# Tuning a nanobody against a DUF6294 protein

The target was a DUF6294 domain-containing protein from Arachidicoccus sp. BS20, possibly just one domain of it. The binder was a 121-residue nanobody. All structures and outcomes here come from predictions, not from measured binding.

Target sequence: MPHKSFAFQEIRKGDCTIFSGATFTLYANGAINWRCNIKSSDSGDEWDGYIICYNANNVELWREHFHFDIHDGNVIKRWDETRKPDTKKAHSFNEANRIVFTCNC

Starting design: QVQLVESGGGLVQAGGSLRLSCAASGFLFNVTRMAWYRQAPGKEREWVAAINVIRGSTRYADSVKGRFTISRDNAKNTVYLQMNSLKPEDTAVYYCNVKERISDSPNKKYWGQGTQVTVSA

Predicted starting complex, target first:
Amino acid sequence: MPHKSFAFQEIRKGDCTIFSGATFTLYANGAINWRCNIKSSDSGDEWDGYIICYNANNVELWREHFHFDIHDGNVIKRWDETRKPDTKKAHSFNEANRIVFTCNC
Amino acid sequence: QVQLVESGGGLVQAGGSLRLSCAASGFLFNVTRMAWYRQAPGKEREWVAAINVIRGSTRYADSVKGRFTISRDNAKNTVYLQMNSLKPEDTAVYYCNVKERISDSPNKKYWGQGTQVTVSA
Repeated sequence: MPHKSFAFQEIRKGDCTIFSGATFTLYANGAINWRCNIKSSDSGDEWDGYIICYNANNVELWREHFHFDIHDGNVIKRWDETRKPDTKKAHSFNEANRIVFTCNC
Repeated sequence: QVQLVESGGGLVQAGGSLRLSCAASGFLFNVTRMAWYRQAPGKEREWVAAINVIRGSTRYADSVKGRFTISRDNAKNTVYLQMNSLKPEDTAVYYCNVKERISDSPNKKYWGQGTQVTVSA
């Protein structure tokens, strides 16, 4: 199945770190996958925010809410999450150009 | 000057309940999380429970899950810990913790002076 993969360098937001080597994959049928290693320097934290997809002209195509319970401080956790096919994401697949994260951590 | 004041600690028999409160005063603009920690004699301080200020979601250490409930009152800048089915192992000084978001830097953290909880067999 056709897909587009986006790789990321380290992302730091507040107490949270998503380590380099994280990947986001968009499939032509609109399914998505997010994979990373993540930690917080604090126990009881969570990553909560959006993954936002833009076209080449920086027009937002869609956004998806993502949440991960990190739970233990200073412990690296694997976050691997797949979302089912989605018609809106499928229709914009050819235009999809850039993936951006927002978060409250 | 930000100040956190815990209250509600005391002596209780095993199986009993206590409700802790933490009142925050001073200027806090971008609070992201409120939490409770505890420290037993001779042990390191450990996280107990947290509540996300924006979402309202709650998280608990495995040792207290199902027995303790964290909640907050936005209007009063107050966080609570309802402790049920208390065990002697829950004996500790309980500390209130507040996180303030400052851009992408590590969050600024505030601590109270603590309140003693003692659970007798």

Residues are numbered sequentially along each chain, not by an antibody scheme. Swaps always refer to the binder.

The starting design sat on a largely acidic surface. In CDR1, R33 formed salt bridges with target D42 and D45. In CDR2, N52, S57 and R59 gathered around target E46, while R55 paired with target D48. CDR3 reached target K13, D15 and the terminal C105, and framework W47 lay against target S43, G44 and H71. Each variant was built on the working design, the best so far, and compared with it.

Variant 1. R59N replaced a CDR2 arginine that lay along target G44, D45, E46 and D69 and formed a salt bridge with E46. It came out behind in the prediction and was dropped. Asparagine only grazed that patch, probably because it lacks the reach and charge to engage the acids.

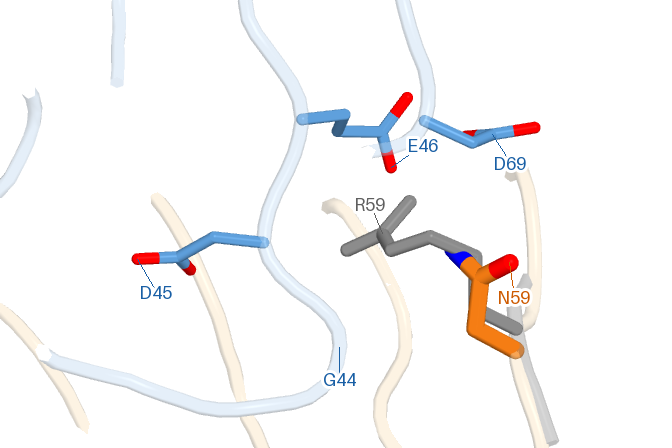
R59N beside target G44, D45, E46 and D69, with the old side chain gray, the new one orange and target residues blue. Only one of the repeated predictions is pictured each time, with dashes for its possible hydrogen bonds; the text follows the consensus of the predictions, so the two can differ.

Variant 2. S105T added a methyl group to a CDR3 serine that brushed target G14. The calculation saw little difference, so the serine stayed. Threonine made the same faint contact, suggesting that the methyl had little to press against.

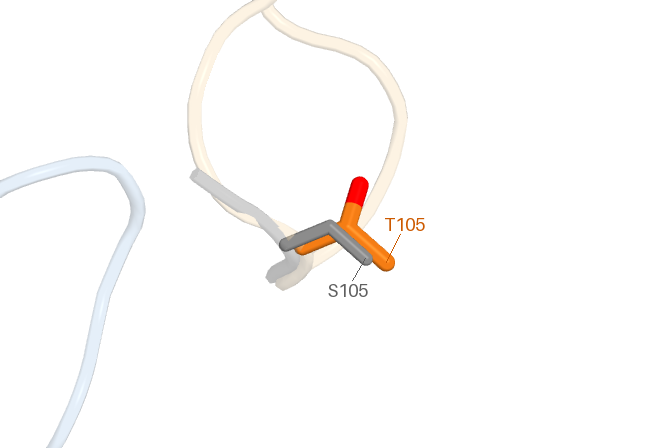
S105T, with no target residue close enough to be drawn.

Variant 3. P106V changed the neighboring proline, which lightly touched target G14 and D15. The prediction was about level, and the swap was not kept. Valine still skimmed target G14. Gains elsewhere, including a backbone hydrogen bond from binder D104 to that glycine, may have been offset by losses such as the salt bridge from R33 to target D45.

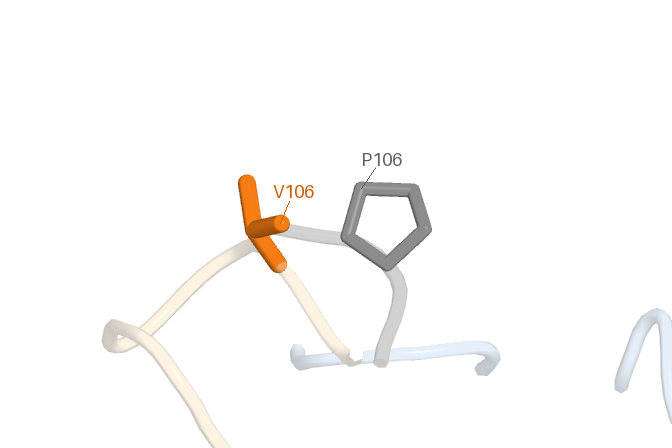
P106V, with the old binder laid onto the new pose and no target residue near enough to draw.

Variant 4. I54P+T58Q+K99R+S105T spanned CDR2 and CDR3. I54 had rested against target N104, T58 had no steady contact, K99 bridged to target D15, D42 and D45, and S105 brushed target G14. The calculation favored the set, which became the working design. R99 kept the salt bridges and added a hydrogen bond to the backbone of target N104, while the other new residues touched little or nothing. Arginine's broad charged tip may suit this acidic cluster, but no swap can be credited alone.

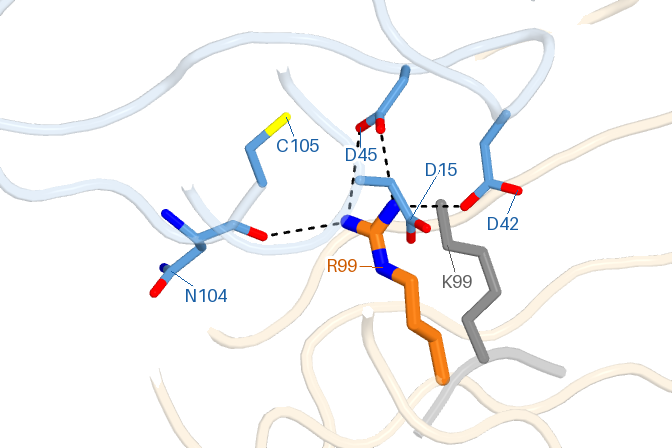
K99R among target D15, D42, D45, N104 and C105.

Variant 5. P106V was tried on the new background, where the proline just grazed target G14. It came out far behind and was discarded. No reliable pose emerged, and so faint a contact does not explain the drop.

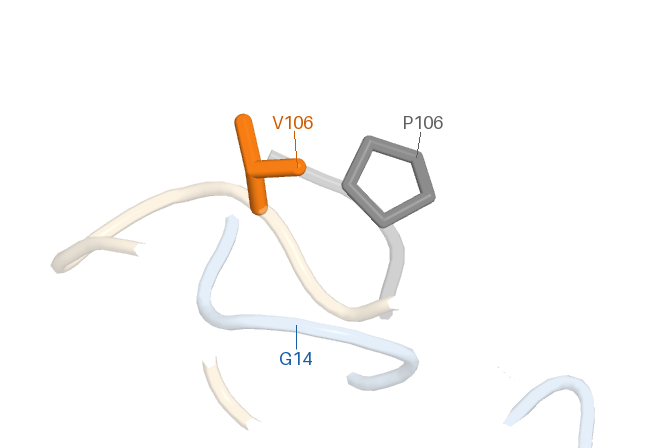
P106V near target G14, with the variant laid onto the earlier design's pose.

Variant 6. In R33Q+V53Q+P54T+R55Y, the outgoing arginines had paired with target D42 and D48, respectively, while V53 and P54 skimmed target N104. This combination was strongly disfavored by the calculation and set aside. The binder could not be placed with confidence. Losing positive charges opposite acids is a plausible cause, though the swaps were not separated here.

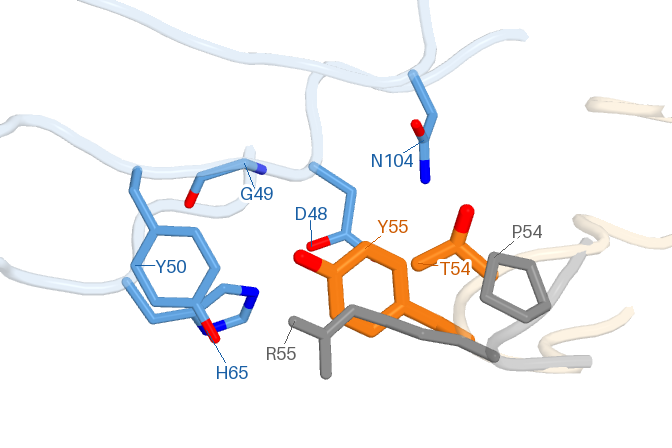
R55Y and P54T near target D48, Y50, H65 and N104, with the variant laid onto the earlier design's pose.

Variant 7. R55Y alone replaced the arginine that lay against target D48 and formed a salt bridge with it. The variant fell far behind in the prediction, so R55 stayed. Tyrosine still leaned on target D48 but could not pair with its charge, which suggests that contact alone was not enough.

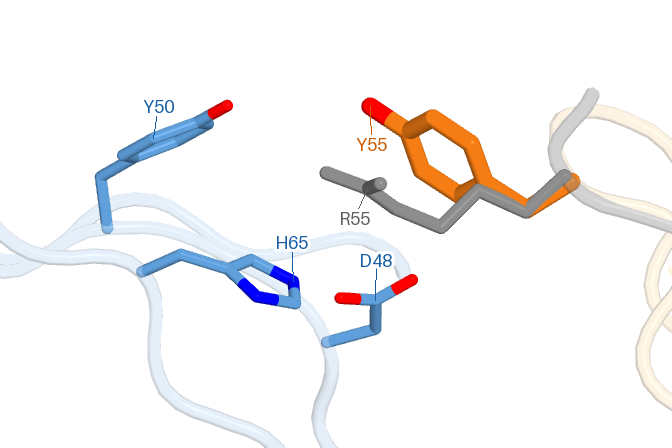
R55Y beside target D48, Y50 and H65.

Variant 8. V53R+R55H+R59K+T105V altered two light contacts, V53 with target N104 and T105 with target G14. It also replaced R55, the partner of target D48, and R59, which now bound target E46, H67 and D69. The calculation disfavored it heavily, and it was dropped. With no trustworthy pose, the cause is uncertain, but mostly neutral histidine was probably a poor partner for target D48.

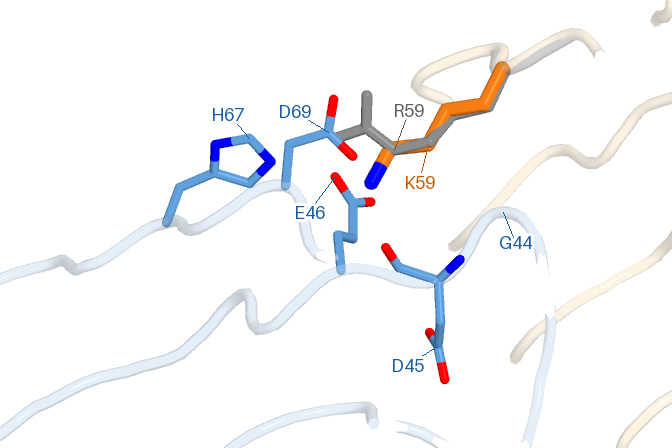
R59K near target G44, D45, E46, H67 and D69, with the variant laid onto the earlier design's pose.

Variant 9. Next came P54N+R59S+T105F+K109R. P54 and T105 had only brushed target N104 and G14, whereas R59 bridged to target E46 and D69, and K109 to target D15 and D42. The set came out behind and was not kept. R109 preserved its salt bridges and added a hydrogen bond to target S41, but S59 held only the backbone of target G44. As in variant 1, losing the long, charged side chain at 59 was a likely cost.

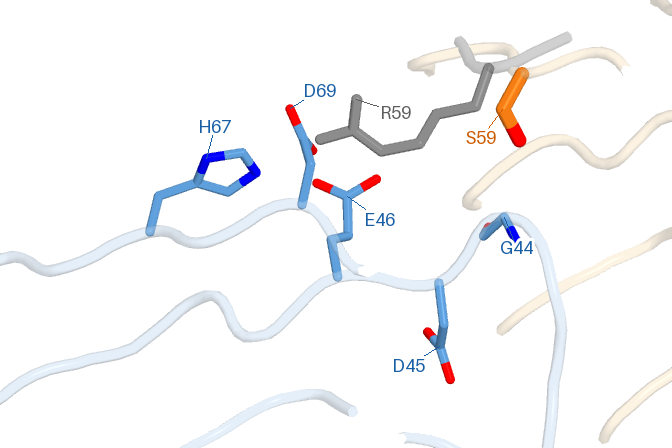
R59S beside target G44, D45, E46, H67 and D69.

Variant 10. V53Q changed a CDR2 valine in glancing contact with target N104. It came out ahead in the prediction and joined the working design. Glutamine itself touched no more than valine had. However, R33 and N52 gained hydrogen bonds to the backbone of target G44, and P54 settled against target D48, though R33 lost its salt bridge to target D42. The benefit may have come indirectly, from how the loop sat.

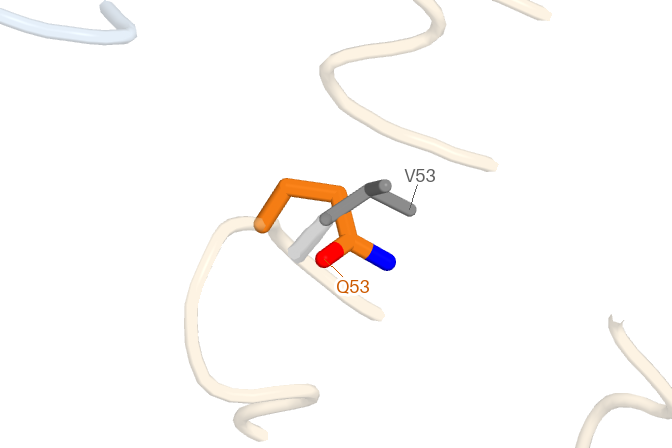
V53Q, with no target residue close enough to be drawn.

Variant 11. N52D+P54I+D104N+N107K changed residues that were all in contact. N52 hydrogen-bonded to target G44 and E46, P54 rested on target D48 and N104, binder D104 paired with target K13, and N107 bonded to target D15 and C105. Strongly disfavored by the calculation, the variant was abandoned. It gave no dependable pose. Placing an acid beside target E46 and removing the partner of target K13 could both have hurt.

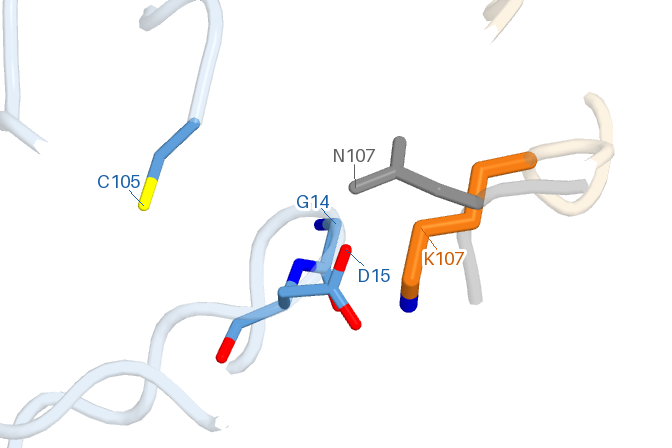
N107K near target G14, D15 and C105, with the variant laid onto the earlier design's pose.

Variant 12. F29G+T32D+Q53V+T105S worked at the margins. F29 had no lasting contact, T32 and Q53 skimmed target N104, and T105 skimmed target G14. The prediction put it behind, so the working design stood. None of the new residues held the target firmly, and the hydrogen bonds from R33 and N52 to target G44 vanished. That fits a reversal of variant 10, although the CDR1 swaps may also have contributed.

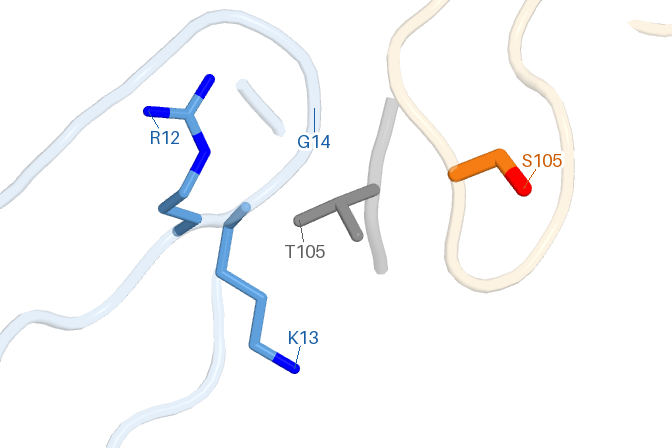
T105S near target R12, K13 and G14.

Variant 13. R33H replaced the arginine that lay against target D42 and hydrogen-bonded to the backbone of target S43 and G44. It came out far behind, and R33 was retained. Histidine merely grazed target D45, apparently too short to reach the loop backbone. R99 picked up a bond to target S43 but lost its salt bridge with target D15.

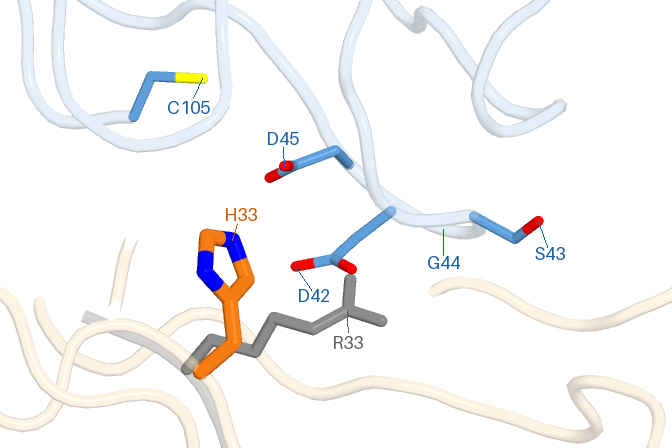
R33H beside target D42, S43, G44, D45 and C105.

Variant 14. R101W changed a CDR3 arginine that touched target G14 and hydrogen-bonded to the backbone of target C103 and C105. The calculation disfavored it by a wide margin, and it was dropped. Tryptophan made only faint contact with target K13, G14 and C105. Its rigid ring probably could not replace a flexible hydrogen-bond donor at the target's chain end.

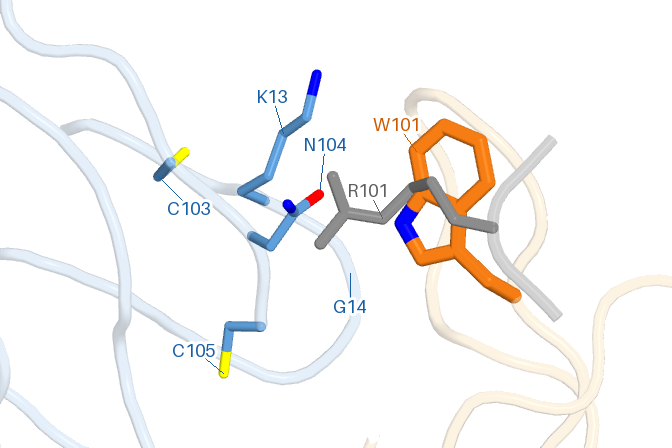
R101W beside target K13, G14, C103, N104 and C105.

Variant 15. N52Y+P54R+R55K+R99F replaced N52 at target G44 and E46, P54 at target D48 and N104, R55 at target D48 and H65, and R99 at target D15, D42 and D45. It landed far behind in the prediction and was discarded. No convincing pose was found. Phenylalanine would leave the acidic cluster without its central countercharge, though any of the swaps could share the blame.

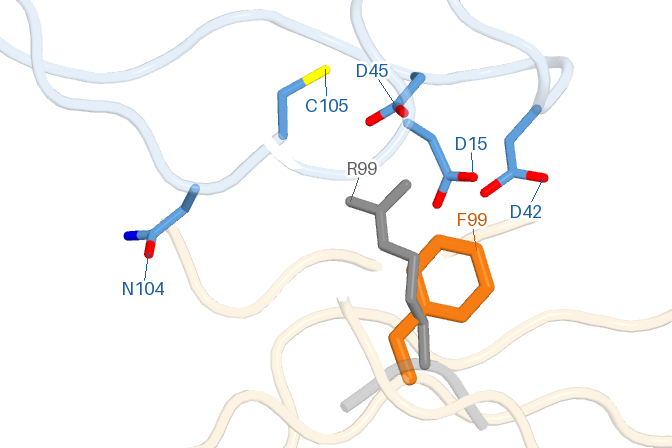
R99F among target D15, D42, D45, N104 and C105, with the variant laid onto the earlier design's pose.

Variant 16. P106V was tried with Q53 in place, the proline still just brushing target G14. The calculation favored it, and it entered the working design. Valine's own contact stayed faint, but new hydrogen bonds linked the backbone of T105 to target G14 and that of Q53 to target N104. Removing the proline ring may have let CDR3 adjust. Any such benefit depended on background, since the same swap was level in variant 3 and far behind in variant 5, a contrast the contacts do not explain.

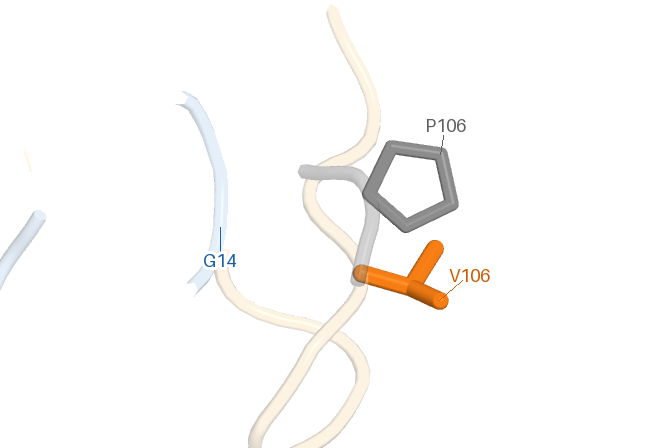
P106V near target G14.

Variant 16 was the best design overall. Carrying V53Q+I54P+T58Q+K99R+S105T+P106V, it came out far ahead of the start, with a confidently predicted interface.

Final design: QVQLVESGGGLVQAGGSLRLSCAASGFLFNVTRMAWYRQAPGKEREWVAAINQPRGSQRYADSVKGRFTISRDNAKNTVYLQMNSLKPEDTAVYYCNVRERISDTVNKKYWGQGTQVTVSA

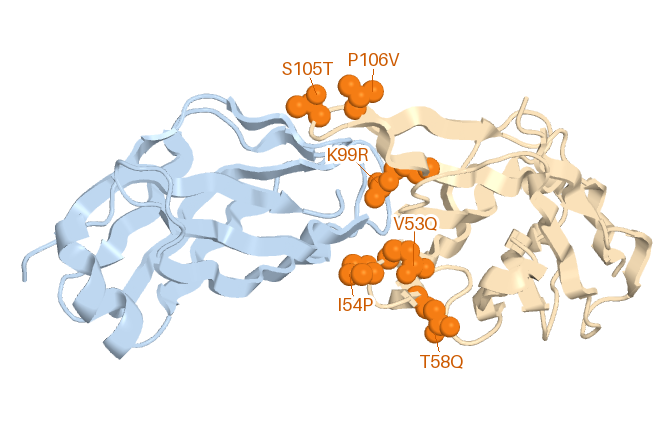
The final complex, with the target pale blue, the binder pale orange and side chains that differ from the start as orange spheres.

For this target, the predictions favor long, positively charged side chains facing the acids: R55 at target D48, R59 at target E46 and D69, and R99, supported by K109, at the cluster around target D15 and D42. They also favor arginine where the target offers backbone, with R33 at target S43 and G44, and R101 at target C105.

Around these, the best model kept small polar N52 and S57 at target E46, N107 at target D15, acidic D104 opposite target K13, and aromatic W47 against target S43, G44 and H71, though none was tested alone. At the edges, the predictions favor Q53, and V106 once Q53 is present. They argue against trading the interface arginines for short or aromatic residues, and against assuming that a swap will behave alike on every background.